Antibody Fv mutations against a Micrococcales nitrate/nitrite response regulator

Target, the nitrate/nitrite response regulator protein: MRAVAGGDAVLAPRVARFVVAHVASSRVGEETVGARHALAQLTDRERDIAGLVAEGLSNADIAQRVYVSEATVKTHLGRVMTKLGLANRVQVALLVERAR

Starting Fv: VH: QVQLQQSDAELVKPGASVKISCKASGYDITEKSIHWVKQKPEQGLEWIGYIRPKYGITKYNEKFKGKATLTADKSSSTAYMQLNSLTSEDSAVYFCKMGDNEYWGQGTTLTVSS VL: DIVMTQSQKFMSTSLGNRVSVTCKASQNVIDELAWFQQKPGQSPKTLIYSASIRASGVPDRFTGSGSGTDFTLTINNVQSEDLAEYFCQQSYDNPLTFGGGTKLEIK

Here is the predicted structure of the unmutated complex.
């Protein structure tokens, strides 16, 4: 049974890259340092999952890549959003790209 | 084949500092986090923290803030852990390991004696 | 901090037997649990990650089970080379924490 709803939404990779590029064009130096500082709040697992979200992978694809259940991915992504004060996975992807 | 080679055992006096190295071969160190772990004789293992070398992002166990400093040199594929203000409580074997994968360094024994 | 408890510090068994090493987390760690083997004088080696996934090169006789707070490493058909200490570790939340270890002796 495939997981449904509750953070299982996946941005199309093309859309994710467009959104990220648009935001990342501004004030890169100052925003990059701030983004890296924010990401330091995450566990190593959370940072890995946030990175894969920024690559546009679905929760199911992430789960396969990091060898955990899809429910575990959702749990970690929820913790990422809470720790960083972000509302959705698009904002997670944008923050990760800003830290590049 | 990924390998993590740590620097040789150290014998140091209290109050000194030491810098333990962990050189990665067979892989680009910037693609993984490097974790550090302390093991005292007949004791359990303690997680010290990690570094993600690409951007120098570090995270420390609160117990080791101020004691340990994690750095990396991307050009030499080497991670470092500096331990400051050494006491006998710092005598242990210290391991580096890749983040979520199975590769551990061979360990570096630190002996702090008067 | 999440406390990981391995209630048995020592276990003794015979070749070919089945043994179970247990690990209990003080709070839910979902499936973020690893098992390590450390032979005398060696660095740890990963056996199991994500509660039940065997690491590369680990024999099928090692299996991990459980989720949440109660975890078990089962060693079937114990071999002489299984003389080692076994540790669990959670990677759910910082700081990452280890169990106290279980030493397995082979009669």
């Amino acid at each position: 049974m495939r997981a449904v709803a509750g953070g299982d939404a996946v941005l199309a990779p093309r859309v994710a890259r467009f959104v990220v590029a648009h935001v990342a064009s501004s004030r890169v130096g100052e925003e990059t340092v701030g983004a890296r500082h924010a990401l330091a709040q995450l566990t190593d697992r959370e940072r890995d999952i946030a990175g894969l979200v920024a690559e546009g992978l679905s929760n199911a694809d992430i789960a396969q890549r990091v060898y955990v259940s899809e429910a575990t991915v959702k749990t970690h992504l929820g913790r990422v959003m809470t720790k960083l004060g972000l509302a959705n996975r698009v904002q997670v992807a944008l923050l990760v790209e800003r830290a590049r | 084949q990924v390998q993590l080679q740590q620097s040789d055992a150290e014998l140091v006096k209290p109050g000194a500092s030491v810098k333990i190295s962990c050189k990665a071969s067979g892989y680009d160190i910037t693609e993984k986090s490097i974790h550090w772990v302390k093991q005292k004789p007949e004791q359990g293992l303690e997680w010290i923290g990690y570094i993600r070398p690409k951007y120098g992002i570090t995270k420390y166990n609160e117990k080791f803030k101020g004691k340990a400093t994690l750095t990396a040199d991307k050009s030499s594929s080497t991670a470092y852990m500096q331990l400051n203000s050494l006491t006998s409580e710092d005598s242990a074997v210290y391991f580096c390991k890749m983040g979520d994968n199975e590769y551990w360094g061979q360990g570096t024994t630190l002996t702090v004696s008067s | 901090d999440i406390v990981m408890t391995q209630s048995q510090k020592f276990m003794s068994t015979s070749l070919g037997n089945r043994v179970s090493v247990t690990c209990k987390a003080s709070q839910n760690v979902i499936d973020e649990l690893a098992w390590f083997q450390q032979k005398p004088g060696q660095s740890p080696k990963t056996l199991i990650y994500s509660a039940s996934i065997r690491a590369s090169g680990v024999p099928d006789r090692f299996t991990g089970s459980g989720s949440g707070t109660d975890f078990t490493l089962t060693i079937n058909n114990v071999q002489s080379e299984d003389l080692a200490e076994y540790f669990c570790q959670q990677s759910y939340d910082n700081p990452l924490t280890f169990g106290g270890g279980t030493k397995l002796e082979i009669k």

The site was mostly helical. The heavy chain faced target residues around D44 and R47, while the light chain covered target R45, Y67 and the stretch from T72 to K83. Antibody residues are marked heavy or light and numbered sequentially along each chain. All structures and binding outcomes here were computed, and none was measured. Each mutant was made from the parent, the best design up to that point, and compared with it.

Heavy R52D/D100S was combined with light Y92F. Heavy R52 had formed salt bridges with target D44 and D48 but lay close to target R47, heavy D100 had no stable contact, and light Y92 rested against target R79. The mutant was predicted to bind better and became the parent. Heavy D52 paired with target R47, which also gained a hydrogen bond and packing from heavy Y50. Heavy S100 grazed target D44, and light F92 kept its packing while its backbone bonded to target R79 and K83. Turning repulsion into attraction at target R47 was a likely reason, though no mutation was tested alone.

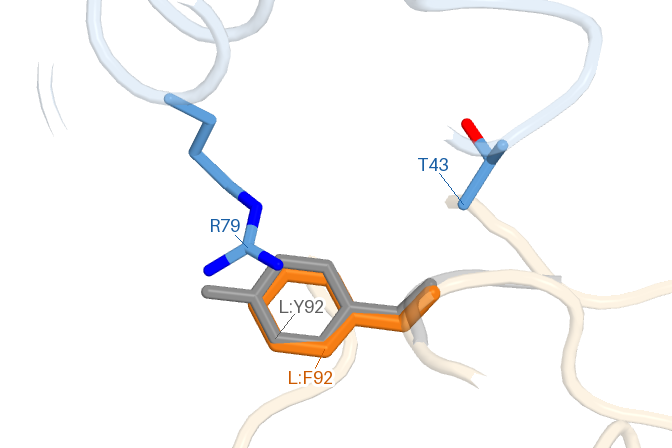
Light Y92F beside target T43 and R79, with the old binder laid onto the new pose, the old side chain gray, the new one orange and target residues blue. In every panel, a dashed line is a polar contact in that particular model; the text goes by what most predictions agree on, which may be fewer bonds.

Heavy Y50A/I57V/S100E changed two residues in CDR-H2 and one in CDR-H3. Heavy Y50 had bonded to target R47 and the A40 backbone, heavy I57 lay against target R36, L39, A40 and R47, and heavy S100 brushed target D44. Predicted affinity fell. Heavy A50 made no lasting contact, heavy V57 reached only target R36 and A40, and heavy E100 just reached target R45. The smaller side chains probably left target R47 less well supported.

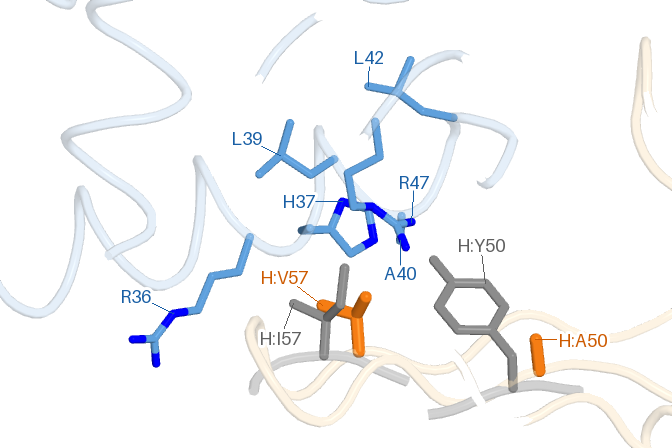
Heavy I57V and Y50A with target R36, L39, A40 and R47.

Heavy I29L altered a CDR-H1 residue with no regular target contact. Predicted binding was essentially unchanged, and the parent was kept. Leucine also stayed clear of the target, as expected of a conservative swap outside the interface.

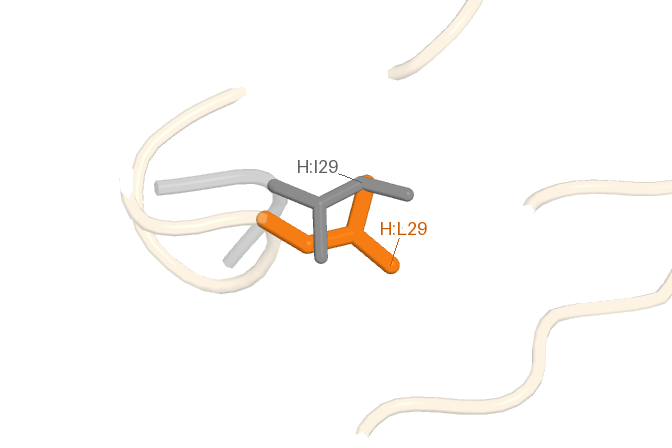
Heavy I29L, with no target residue near enough to draw.

Heavy S33G came with light F92Y/D93R. Heavy S33 had hydrogen-bonded to target D44, light F92 contacted target R79 and K83, and light D93 formed a salt bridge with that lysine. The mutant was predicted to bind far worse. It could not be placed reliably on the target, so its contacts were unknown. Arginine facing two basic residues was a plausible cause, perhaps compounded by loss of the serine hydroxyl.

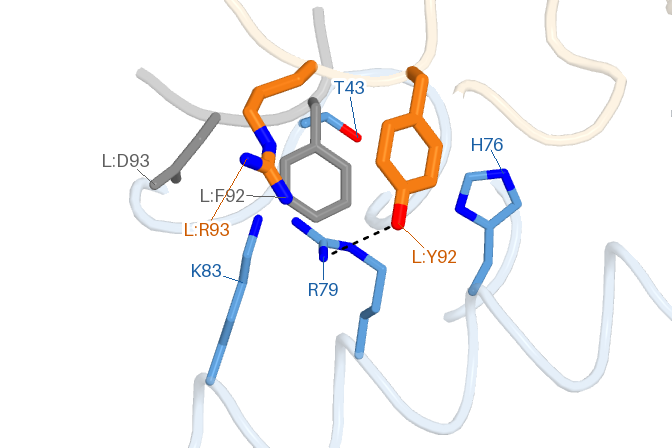
Light F92Y and D93R with target T43, H76, R79 and K83.

Heavy Y55D replaced a tyrosine that lay against target L39, R47 and V96 and bonded through its backbone to target R36. This was predicted to impair binding. The aspartate formed a salt bridge with target R36, but the antibody shifted, separating heavy D52 from target R47 and heavy I57 from target L39 and A40. The new charge pair apparently could not repay the lost ring packing and the disturbed neighbours.

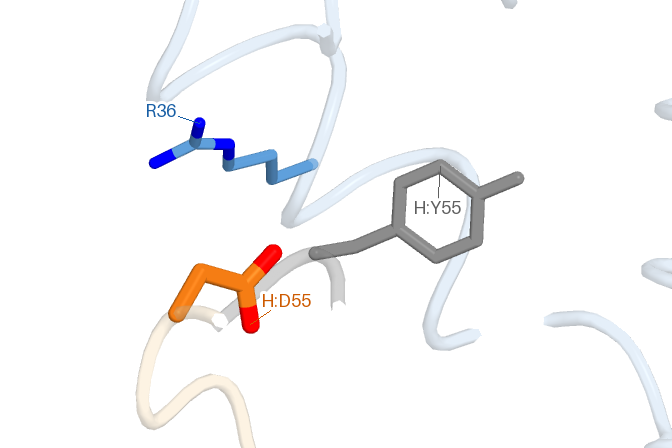
Heavy Y55D and target R36, with the old binder laid onto the new pose.

Heavy G56D was joined by light V29I/I53K. Of the old residues, only light I53 reached the target, brushing Y67. Predicted affinity rose, and all three mutations were carried forward. Light K53 packed against target Y67, heavy D56 just reached target R36, and light I29 stayed out of contact. The heavy S100 backbone also gained a hydrogen bond to target D44. Either the lysine's long chain against the ring or the acid near an arginine could have helped, but their shares were not separated.

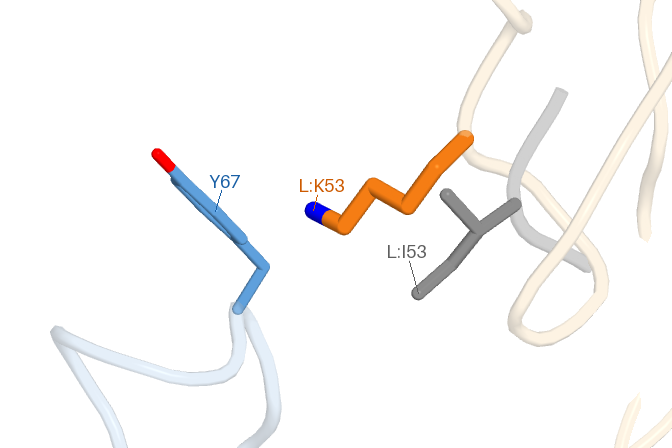
Light I53K beside target Y67.

Heavy P53A removed a CDR-H2 proline that did not engage the target. Predicted affinity stayed about level, and the mutation was not kept. Alanine made no stable contact either, and the loop seemed not to depend on proline's rigidity.

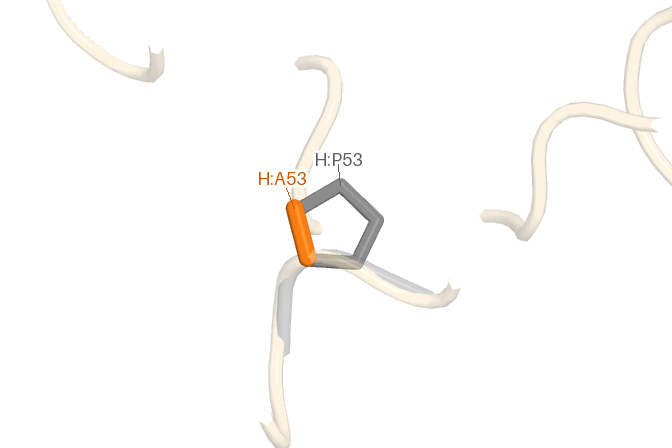
Heavy P53A, with no target residue within drawing distance.

Light D31S changed a CDR-L1 aspartate that, in this parent, only skimmed target T72. It was predicted to improve binding and passed into the parent. Serine had no persistent contact, so the contacts did not explain the gain. Removing an unpaired charge at the rim may have lowered the cost of shedding water.

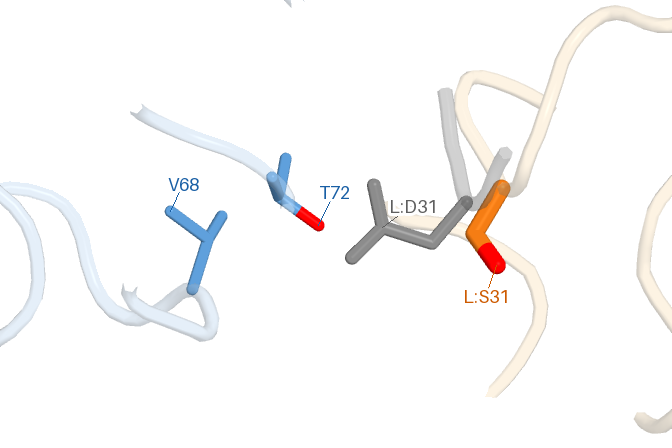
Light D31S with target V68 and T72.

In heavy H35Y/Y55W/S100A, all three positions lay at the interface. Heavy H35 and the heavy S100 backbone had bonded to target D44, while heavy Y55 leaned on target L39, R47 and A99. The mutant was predicted to bind worse. Heavy Y35 still bonded to target D44, but heavy A100 only grazed it. Heavy W55 covered target L39, V96, A99 and R100 while leaving R47. A poorer fit around target D44 or R47 may have outweighed the tryptophan's broader reach.

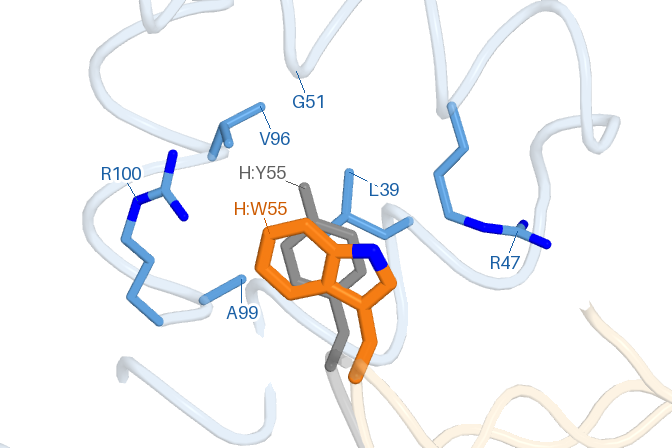
Heavy Y55W among target L39, R47, V96, A99 and R100.

Heavy Y50V/T58I was paired with light S50R. Heavy Y50 had held target A40 and R47, heavy T58 brushed target A40, and light S50 hydrogen-bonded to target R45. Predicted affinity fell. Heavy V50 and I58 made only glancing contact, with target D44 and A40 respectively. Light R50 bonded to the backbone of target V66 and Y67 but sat near the positive R45. Both this repulsion and the missing tyrosine were plausible costs.

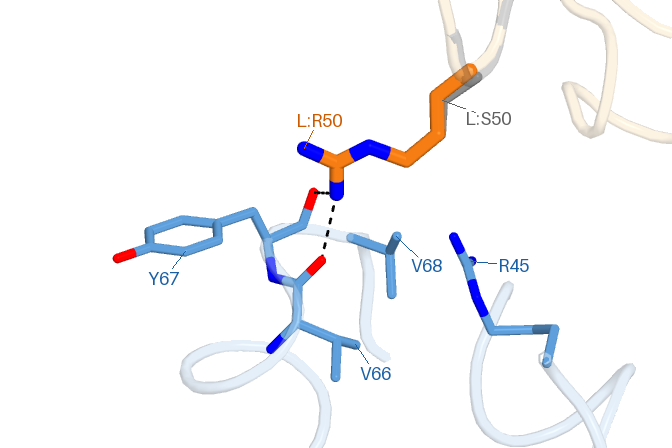
Light S50R with target R45, V66, Y67 and V68.

Heavy Y50S changed only the tyrosine that packed against target R47 and bonded to it and to the A40 backbone. The mutation was predicted to impair binding. Serine lost hold of the target, and neighbouring contacts went too, including a salt bridge that heavy D56 made with target R36 in the parent. A hydroxyl alone seemed insufficient without the ring's reach and surface.

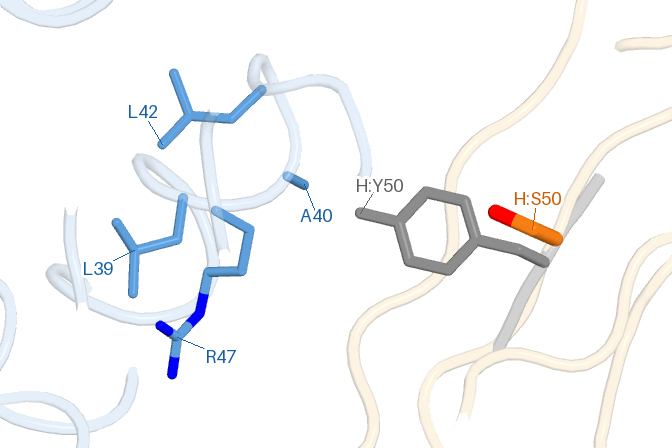
Heavy Y50S with target L39, A40, L42 and R47.

Heavy S100E replaced the serine whose backbone bonded to target D44. The mutant was predicted to bind about as well as the parent, which was retained. Glutamate preserved that bond and added packing and a bond to the backbone of target D44, but brought two acids together. These effects may have cancelled, and the result pointed to heavy Y50A/I57V as the likelier cost in the earlier triple mutant.

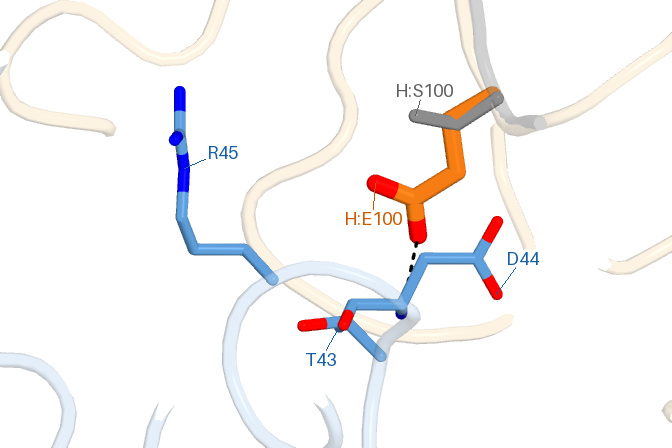
Heavy S100E beside target T43, D44 and R45.

Heavy Y50D put an acid in place of the ring contacting target A40 and R47. It was predicted to bind worse. Aspartate ended up near the like-charged target D44 without pairing with R47, and the bridge from heavy D56 to target R36 was lost. As with serine, the missing ring was probably the main problem, with repulsion a possible addition.

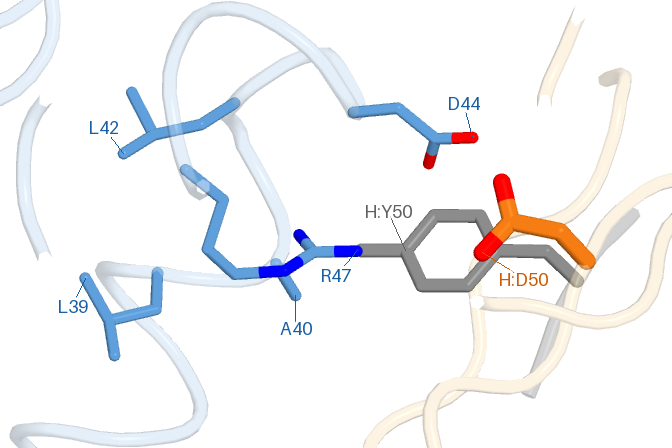
Heavy Y50D with target A40, L42, D44 and R47.

Heavy D52E was combined with light I30A/E32L. Heavy D52 had paired with target R47, light I30 rested on target H76, and light E32 formed a salt bridge with target R45 and a hydrogen bond with H76. Predicted affinity fell sharply. No dependable bound structure emerged. Leucine could supply neither of the glutamate's polar interactions, making it a suspect, but the other mutations could also have contributed.

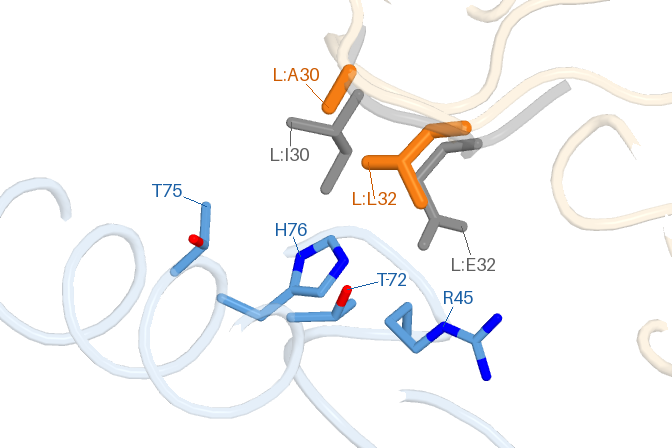
Light E32L and I30A with target R45, T72, T75 and H76, the mutant laid onto the parent's pose.

Heavy S33E/Y50Q/I57W replaced the serine bonded to target D44, the tyrosine on target R47, and the isoleucine against target R36, L39, A40 and R47. The mutant was predicted to bind far worse. It sat differently, with heavy E33 on target V66, heavy Q50 grazing target D48, and heavy W57 on target G51, L52 and E55. An acid facing target D44, the lost tyrosine and the added bulk may together have made the parent's arrangement untenable.

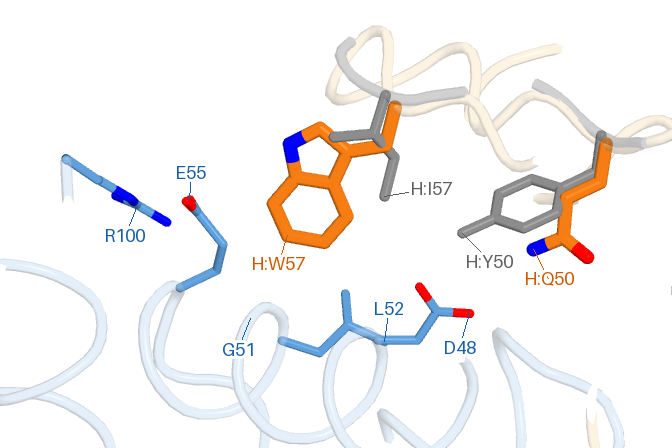
Heavy I57W and Y50Q with target D48, G51, L52 and E55, the old binder laid onto the new pose.

The best design carried heavy R52D/G56D/D100S and light V29I/D31S/I53K/Y92F. It was predicted to bind far better than the starting Fv, with a confidently modelled interface.

Final Fv: VH: QVQLQQSDAELVKPGASVKISCKASGYDITEKSIHWVKQKPEQGLEWIGYIDPKYDITKYNEKFKGKATLTADKSSSTAYMQLNSLTSEDSAVYFCKMGSNEYWGQGTTLTVSS VL: DIVMTQSQKFMSTSLGNRVSVTCKASQNIISELAWFQQKPGQSPKTLIYSASKRASGVPDRFTGSGSGTDFTLTINNVQSEDLAEYFCQQSFDNPLTFGGGTKLEIK

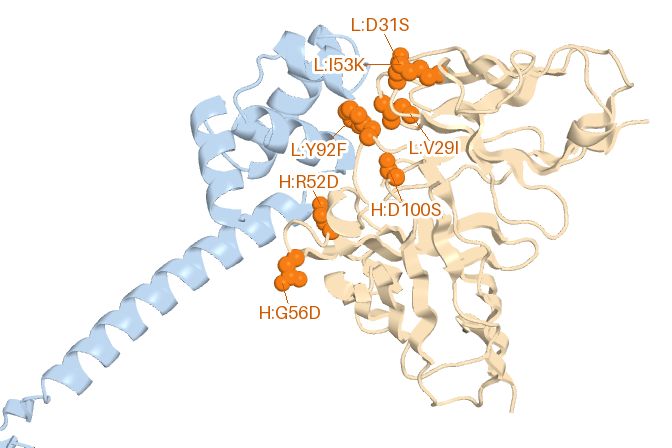
The whole final complex, with the target pale blue, the binder pale orange and side chains that differ from the start as orange spheres.

Overall, the predictions favored acids facing the target's basic residues: heavy D52 at R47, heavy D56 at R36, light E32 at R45, and light D93 at R79 and K83. Target D44 was suited by neutral hydrogen bonding from heavy S33, heavy H35 and the heavy S100 backbone. Single mutations gave the clearest support to the tyrosines at heavy 50 and 55, which surrounded target R47 together with heavy I57, and to serine over aspartate at light 31. Light I30, K53 and F92 added packing against target H76, Y67 and R79 respectively. The predictions disfavored shrinking either tyrosine and, on the evidence of combined mutants, placing arginine near the target's basic residues or giving up established polar contacts for extra bulk.